Minibinder variants against a Microbacterium glutaredoxin-like domain

An aspartate partway along an acidic helix lies at the centre of this site, with more carboxylates on either side and small alanines close by. The target is a glutaredoxin-like domain from Microbacterium, possibly one part of a larger protein, and the binder is a 93-residue minibinder.

Target sequence: MITLTLIGKPDCHLCDVASDVVDAVVAELPDALAEDMEITELSILDNPALYEKYWEKIPVLLIDGELHGHWRISPDRLRDALAEKAAGSSTTAGAGTAAAALAQESAEAQDSPAQD

Starting design: GRIILGELNFPRYPEAAAFEYYRKKHAALLEAARRSGDPRVRREAFRRVWKAIKRENFRSARRLGADEEEMEEIARRMRARREAFYEVVFLAQ

Computed backbone of the complex, before any changes:
Amino acid sequence: MITLTLIGKPDCHLCDVASDVVDAVVAELPDALAEDMEITELSILDNPALYEKYWEKIPVLLIDGELHGHWRISPDRLRDALAEKAAGSSTTAGAGTAAAALAQESAEAQDSPAQD
Amino acid sequence: GRIILGELNFPRYPEAAAFEYYRKKHAALLEAARRSGDPRVRREAFRRVWKAIKRENFRSARRLGADEEEMEEIARRMRARREAFYEVVFLAQ
Repeated sequence: MITLTLIGKPDCHLCDVASDVVDAVVAELPDALAEDMEITELSILDNPALYEKYWEKIPVLLIDGELHGHWRISPDRLRDALAEKAAGSSTTAGAGTAAAALAQESAEAQDSPAQD
Repeated sequence: GRIILGELNFPRYPEAAAFEYYRKKHAALLEAARRSGDPRVRREAFRRVWKAIKRENFRSARRLGADEEEMEEIARRMRARREAFYEVVFLAQ
């Protein structure tokens, strides 16, 4: 499950634009991926801790709790980040160790240029 | 139910018809919030409804092959109509 957290406030044009970018990118994702996502929008006006931390930086987008971007969110960068998250969790053999399987495949590709 | 507020089809569907379609589609949440005297309840209910409308419109546009410029135009059209929709739901009618 991928968690998107958009931190902003009401009456904030950049926050509205960022929200639309997030919603548009998520709407284009395959249903299986989109259904495995949680999208949360928080207001700094409703949480003093968020206000203290983010009031000069909104809108802020976090992916799995980590800073992805702030102020102006690029659709292309967001698509790339979500594709990387999905590849790390869903594109390997499904043995439950997706990161290990991906790392194995990358190492084999480096040693096996004939596959290119 | 394929009325899309932000899609390029907007000229085919009058703004009032699109607003009525979405107001009816989300009537349970919007009518409950409308009866509330608390602006925070109205704002939260509207936020949830508007987000659902956005996702529906963006998904439909991508299925119809919208490119990045068209998606940005749809988003801009929706943003331009958000306040008017709020007014239809909560303030005037």

The binder meets the target through its second and third helices. Each trial makes a substitution in the best design so far and is compared with that design. All structures and binding effects here are computed, not measured, and may be mistaken.

Trial 1 makes the substitution R79E in binder helix 3, where the arginine lies against target D16 and V17 and forms a salt bridge with D20. The computed result is far weaker binding, and the variant has no reliable bound position. A likely reason is that glutamate removes the salt bridge and brings a negative charge up to the target's aspartates.

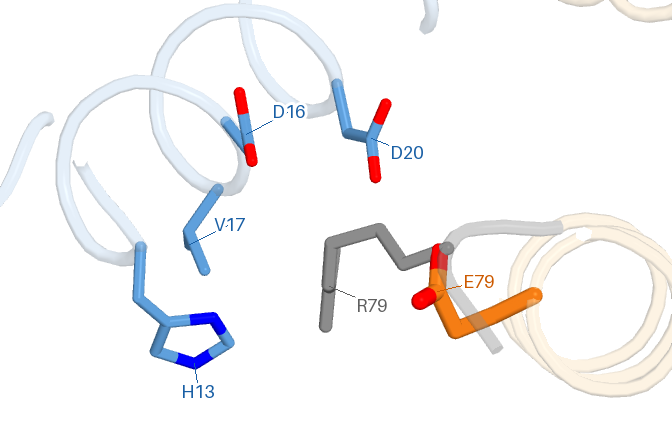
Binder R79E, with the old side chain in gray, the new one in orange, and target H13, D16, V17 and D20 in blue. Only one of the repeated predictions is pictured each time, with dashes for its possible hydrogen bonds; only those that persist from model to model count as bonds in the text.

Trial 2, R79F, puts an aromatic ring in place of the same binder arginine, next to target D16, V17 and D20. This amounts to a large predicted loss for binding. The complex is too uncertain to assign new contacts. Phenylalanine could in principle cover a valine, but it offers nothing to the aspartates, which suggests that a hydrophobic surface cannot stand in for the charge.

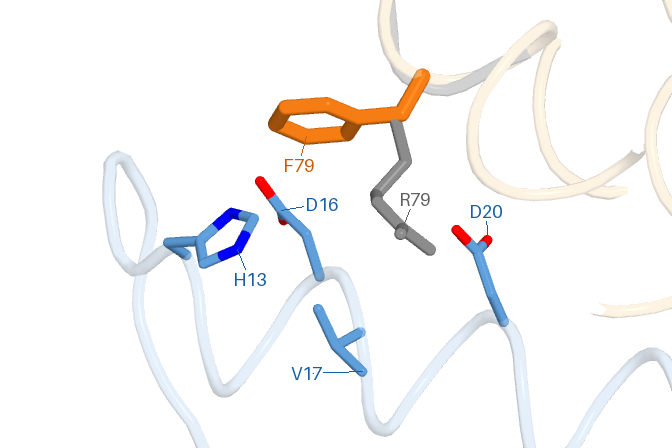
Binder R79F, laid onto the earlier design's pose, with target H13, D16, V17 and D20.

Trial 3 is K54D in binder helix 2. The lysine donates a hydrogen bond to target S19 and forms salt bridges with D20 and D23. Following K54D, the modelled complex shows severely impaired binding, with no dependable placement of the binder. Aspartate is shorter and oppositely charged, so it probably replaces attraction with repulsion.

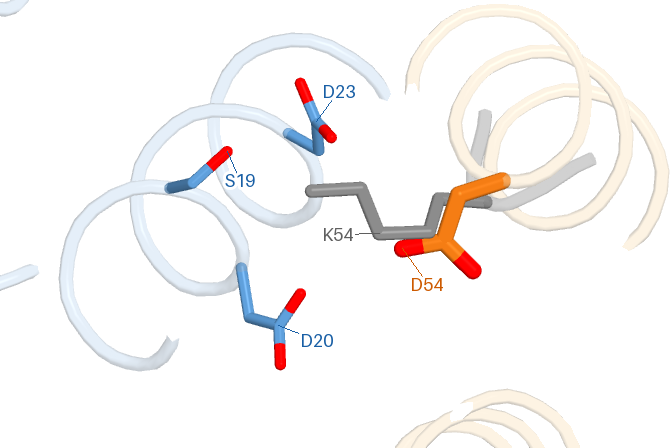
Binder K54D with target S19, D20 and D23.

Trial 4, R79M, gives the binder a flexible, uncharged chain where arginine touches target D16 and V17 and pairs with D20. The expected effect on affinity is strongly detrimental. No trustworthy arrangement of the two proteins emerges. Methionine keeps much of arginine's reach, so the missing charged tip is the likely cause.

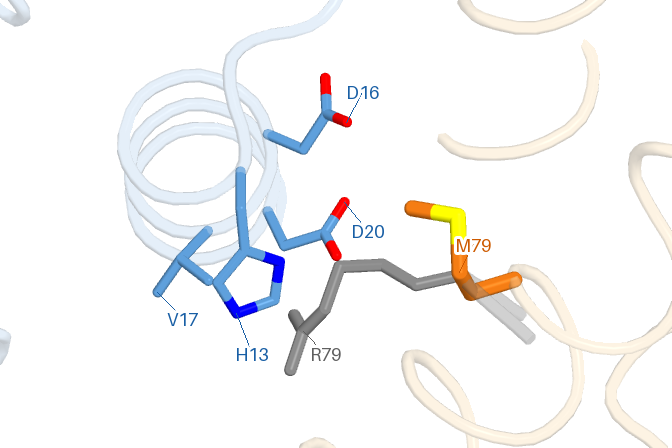
Binder R79M with target H13, D16, V17 and D20.

Trial 5, R79Y, exchanges that same partner of target D16, V17 and D20 for a ring bearing a hydroxyl. When it enters the best design so far, predicted binding declines steeply, and the tyrosine's contacts cannot be established. A neutral hydrogen-bond donor appears to be a poor replacement for a positive charge among these carboxylates.

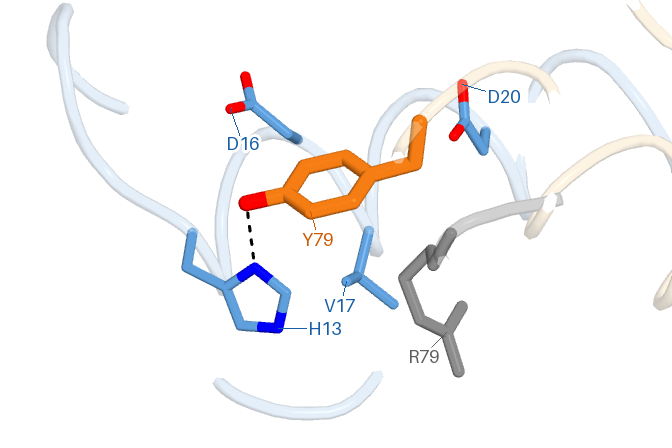
Binder R79Y with target H13, D16, V17 and D20.

Trial 6 is M71Y in binder helix 3, where methionine rests on target A24. The computation gives much weaker binding and leaves the binder's position unresolved. One possibility is that a rigid, bulky ring cannot fit where the methionine bends between the helices.

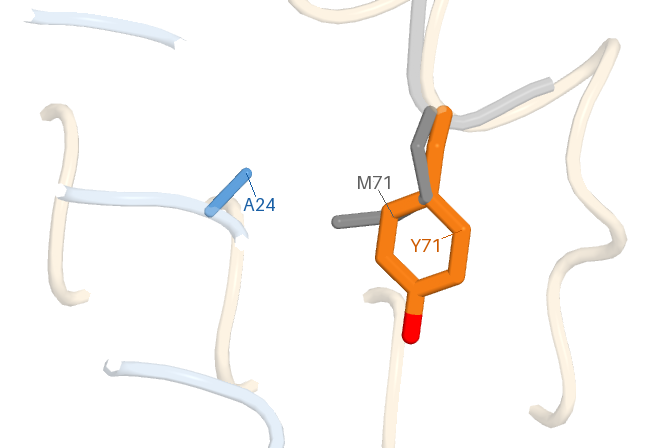
Binder M71Y, laid onto the earlier design's pose, with target A24.

Trial 7 is F58I in binder helix 2. The phenylalanine lies across target D20, D23 and A24. The substitution is predicted to be a major loss for binding, and no well-defined complex results. The small target alanine plausibly leaves room for a flat ring, a space that a shorter, branched isoleucine fills poorly.

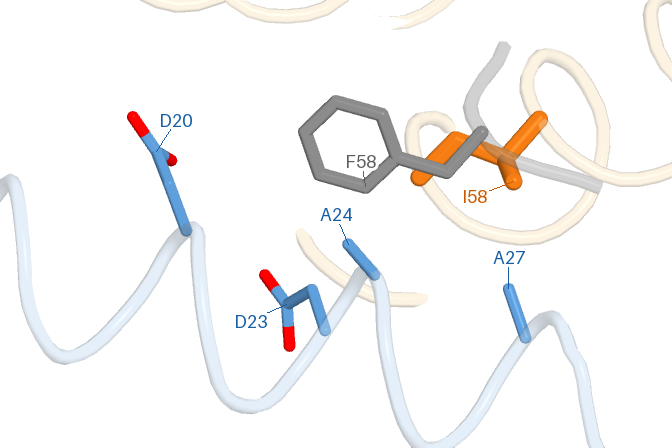
Binder F58I with target D20, D23, A24 and A27.

Trial 8, F58K, replaces the binder's ring over target D20, D23 and A24 with a positive side chain. After this change, predicted binding is greatly impaired, and the model cannot place the binder with confidence. Even with aspartates nearby, this position seems to need a broad nonpolar surface more than another charge.

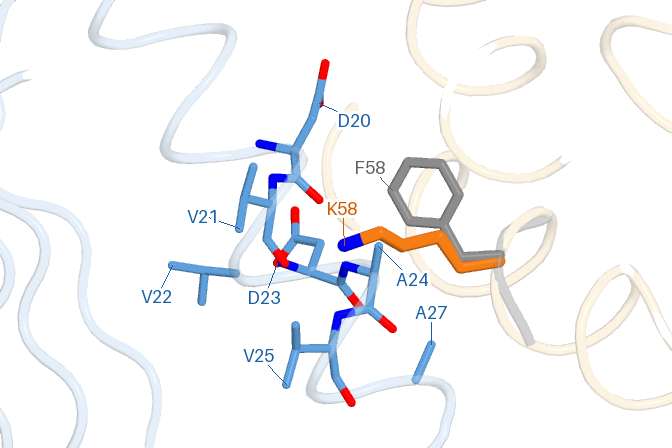
Binder F58K, laid onto the earlier design's pose, with target residues including D20, D23, A24 and A27.

Trial 9, F58L, tries leucine in place of the same ring on target D20, D23 and A24. The expected effect on affinity is detrimental, though less so than with isoleucine or lysine. L58 still touches D23 and A24 but no longer reaches D20. Binder K54 gains packing against target D23, while binder R62 loses both its salt bridge to target E28 and its proximity to the like-charged target R79. Leucine apparently reproduces only part of the ring's fit, and the starting design remains the best so far.

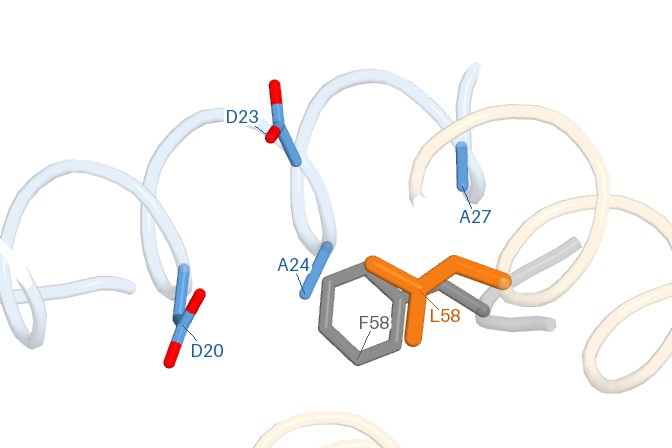
Binder F58L with target D20, D23, A24 and A27.

Trial 10 is K51R in binder helix 2. The lysine forms salt bridges with target D23 and E41 and leans on I39, spanning the target's helix and neighbouring strand. With arginine introduced, predicted binding improves, and K51R is carried forward. R51 lies against D23 and I39, but this model shows neither of the old salt bridges, and binder M71 loses touch with target A24. Arginine's broader tip may fit this surface better, although the contacts do not clearly explain the gain.

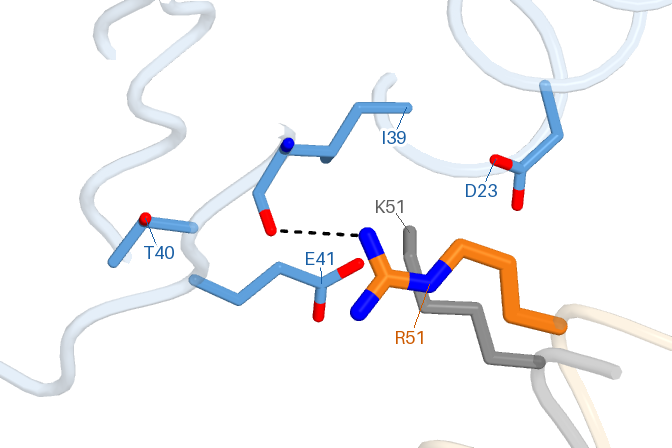
Binder K51R with target D23, I39, T40 and E41.

Trial 11 is P11F, in a binder loop where the proline makes no lasting contact with the target. Binding is computed to be tighter, so P11F joins K51R in the best design so far. The phenylalanine makes no lasting target contact either. Any benefit is presumably indirect, perhaps through the binder's own fold, and the interface does not account for it.

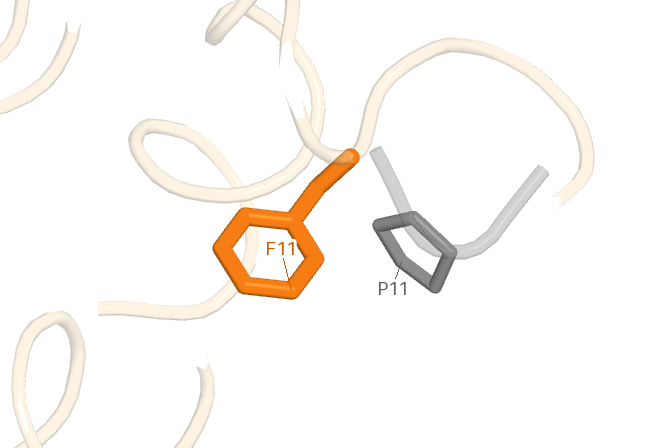
Binder P11F, with the old binder laid onto the new pose and no target residue near enough to draw.

Trial 12, K54S, shortens the binder lysine that hydrogen-bonds to target S19 and pairs with D20 and D23. In the prediction, this is a heavy loss for binding. Serine only grazes D23. Together with K54D, the result suggests that avoiding a negative charge is not enough, and that the position needs a long, positive side chain.

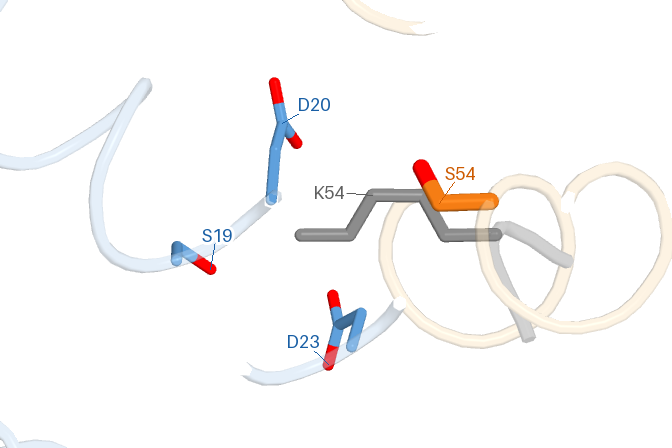
Binder K54S with target S19, D20 and D23.

Trial 13 is A75H in binder helix 3, where the alanine sits against target D20. Following A75H, the modelled complex shows impaired binding. Histidine still touches D20, but the salt bridge from binder R82 to target D16 disappears. The larger side chain may hold helix 3 a little away from the target.

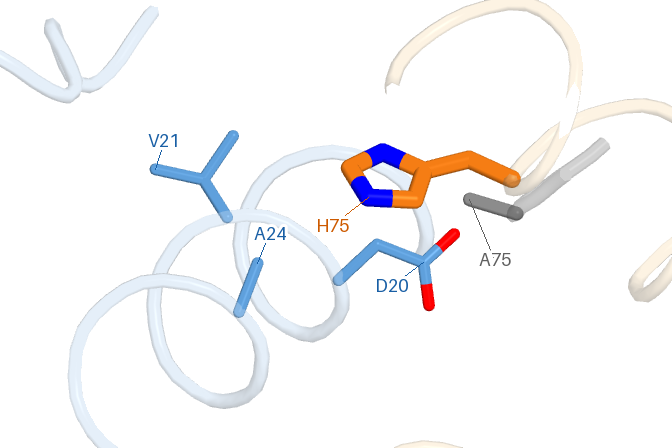
Binder A75H with target D20, V21 and A24.

Trial 14 is R55I in binder helix 2. In the best design so far, this arginine forms a salt bridge with target D23 and touches V26. The expected effect on affinity is beneficial, and R55I is kept. Isoleucine settles against target D23 and A27. With binder R51 and K54 already near D23, another positive charge may add less than a compact hydrophobic contact with the alanine does.

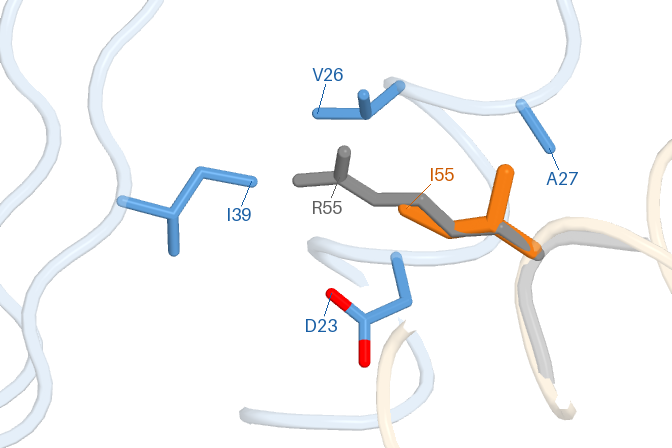
Binder R55I with target D23, V26, A27 and I39.

Trial 15 is A16P in binder helix 1, at an alanine with no persistent target contact. When proline is introduced, predicted binding holds about steady, and the substitution is not adopted. P16 does not engage the target either. Proline often disrupts helices, but any disturbance here seems not to reach the interface.

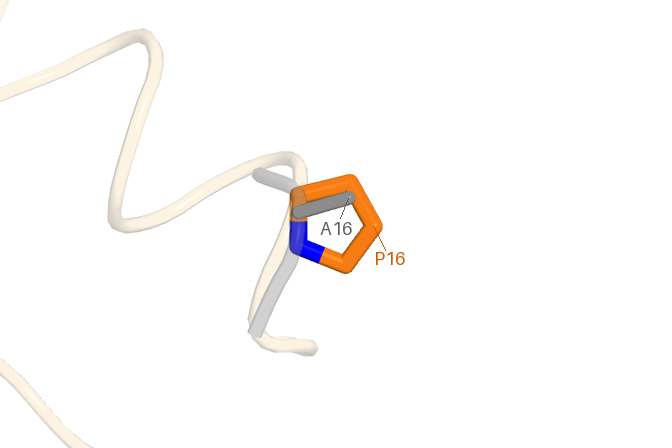
Binder A16P, with no target residue near enough to draw.

Trial 16, R79G, removes the binder side chain that now lies against target D16 and D20 and forms a salt bridge with D20. Computed binding is weaker, so the arginine stays. Glycine has no sustained contact with the target, and the lost charge pair is again the likely cause. The drop is smaller than for the other replacements of binder R79, but this design also carries K51R, P11F and R55I, so glycine itself is not necessarily better tolerated.

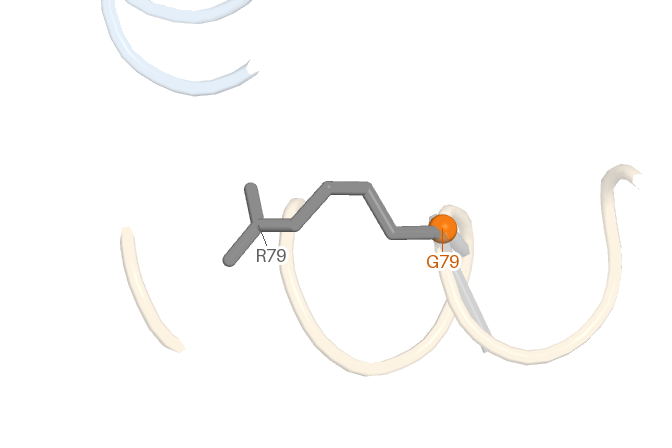
Binder R79G, with the old binder laid onto the new pose and no target residue near enough to draw.

The best design overall combines P11F, K51R and R55I. It is predicted to bind far better than the starting design, and its interface is modelled with confidence.

Final design: GRIILGELNFFRYPEAAAFEYYRKKHAALLEAARRSGDPRVRREAFRRVWRAIKIENFRSARRLGADEEEMEEIARRMRARREAFYEVVFLAQ

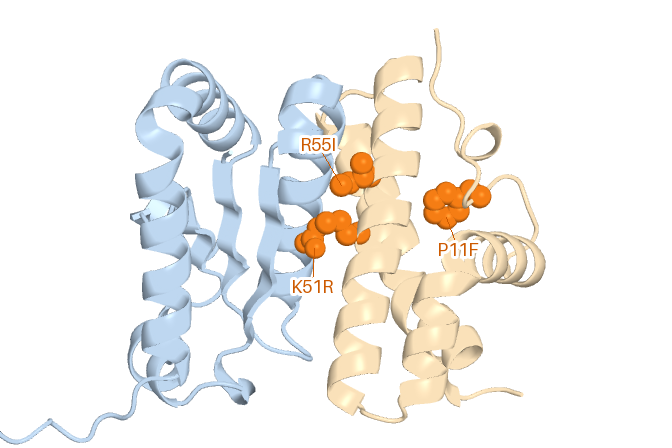
The whole final complex, with the target in pale blue, the binder in pale orange and the side chains that differ from the start as orange spheres.

The predictions favor a binder that surrounds a small hydrophobic centre with long, positive side chains. In the final model, binder K54 holds target S19, D20 and D23, and binder R79 pairs with target D20. Arginine is preferred to lysine at binder position 51, where it lies on target I39 and, in this model, forms salt bridges with D23 and E41. Around the edge, binder R47, R59, R62 and E68 pair with target E41, D31, E28 and R79 respectively, though no trial tests those positions.

At the centre, the predictions favor phenylalanine at binder position 58 over target D20, D23 and A24, isoleucine at 55 beside target A27, and a small residue such as alanine at 75. Away from the interface they favor phenylalanine at 11, for unclear reasons. They argue against removing or reversing the binder's charge at 54 or 79, exchanging the ring at 58 for an aliphatic or charged chain, and placing bulky rings at 71 or 75.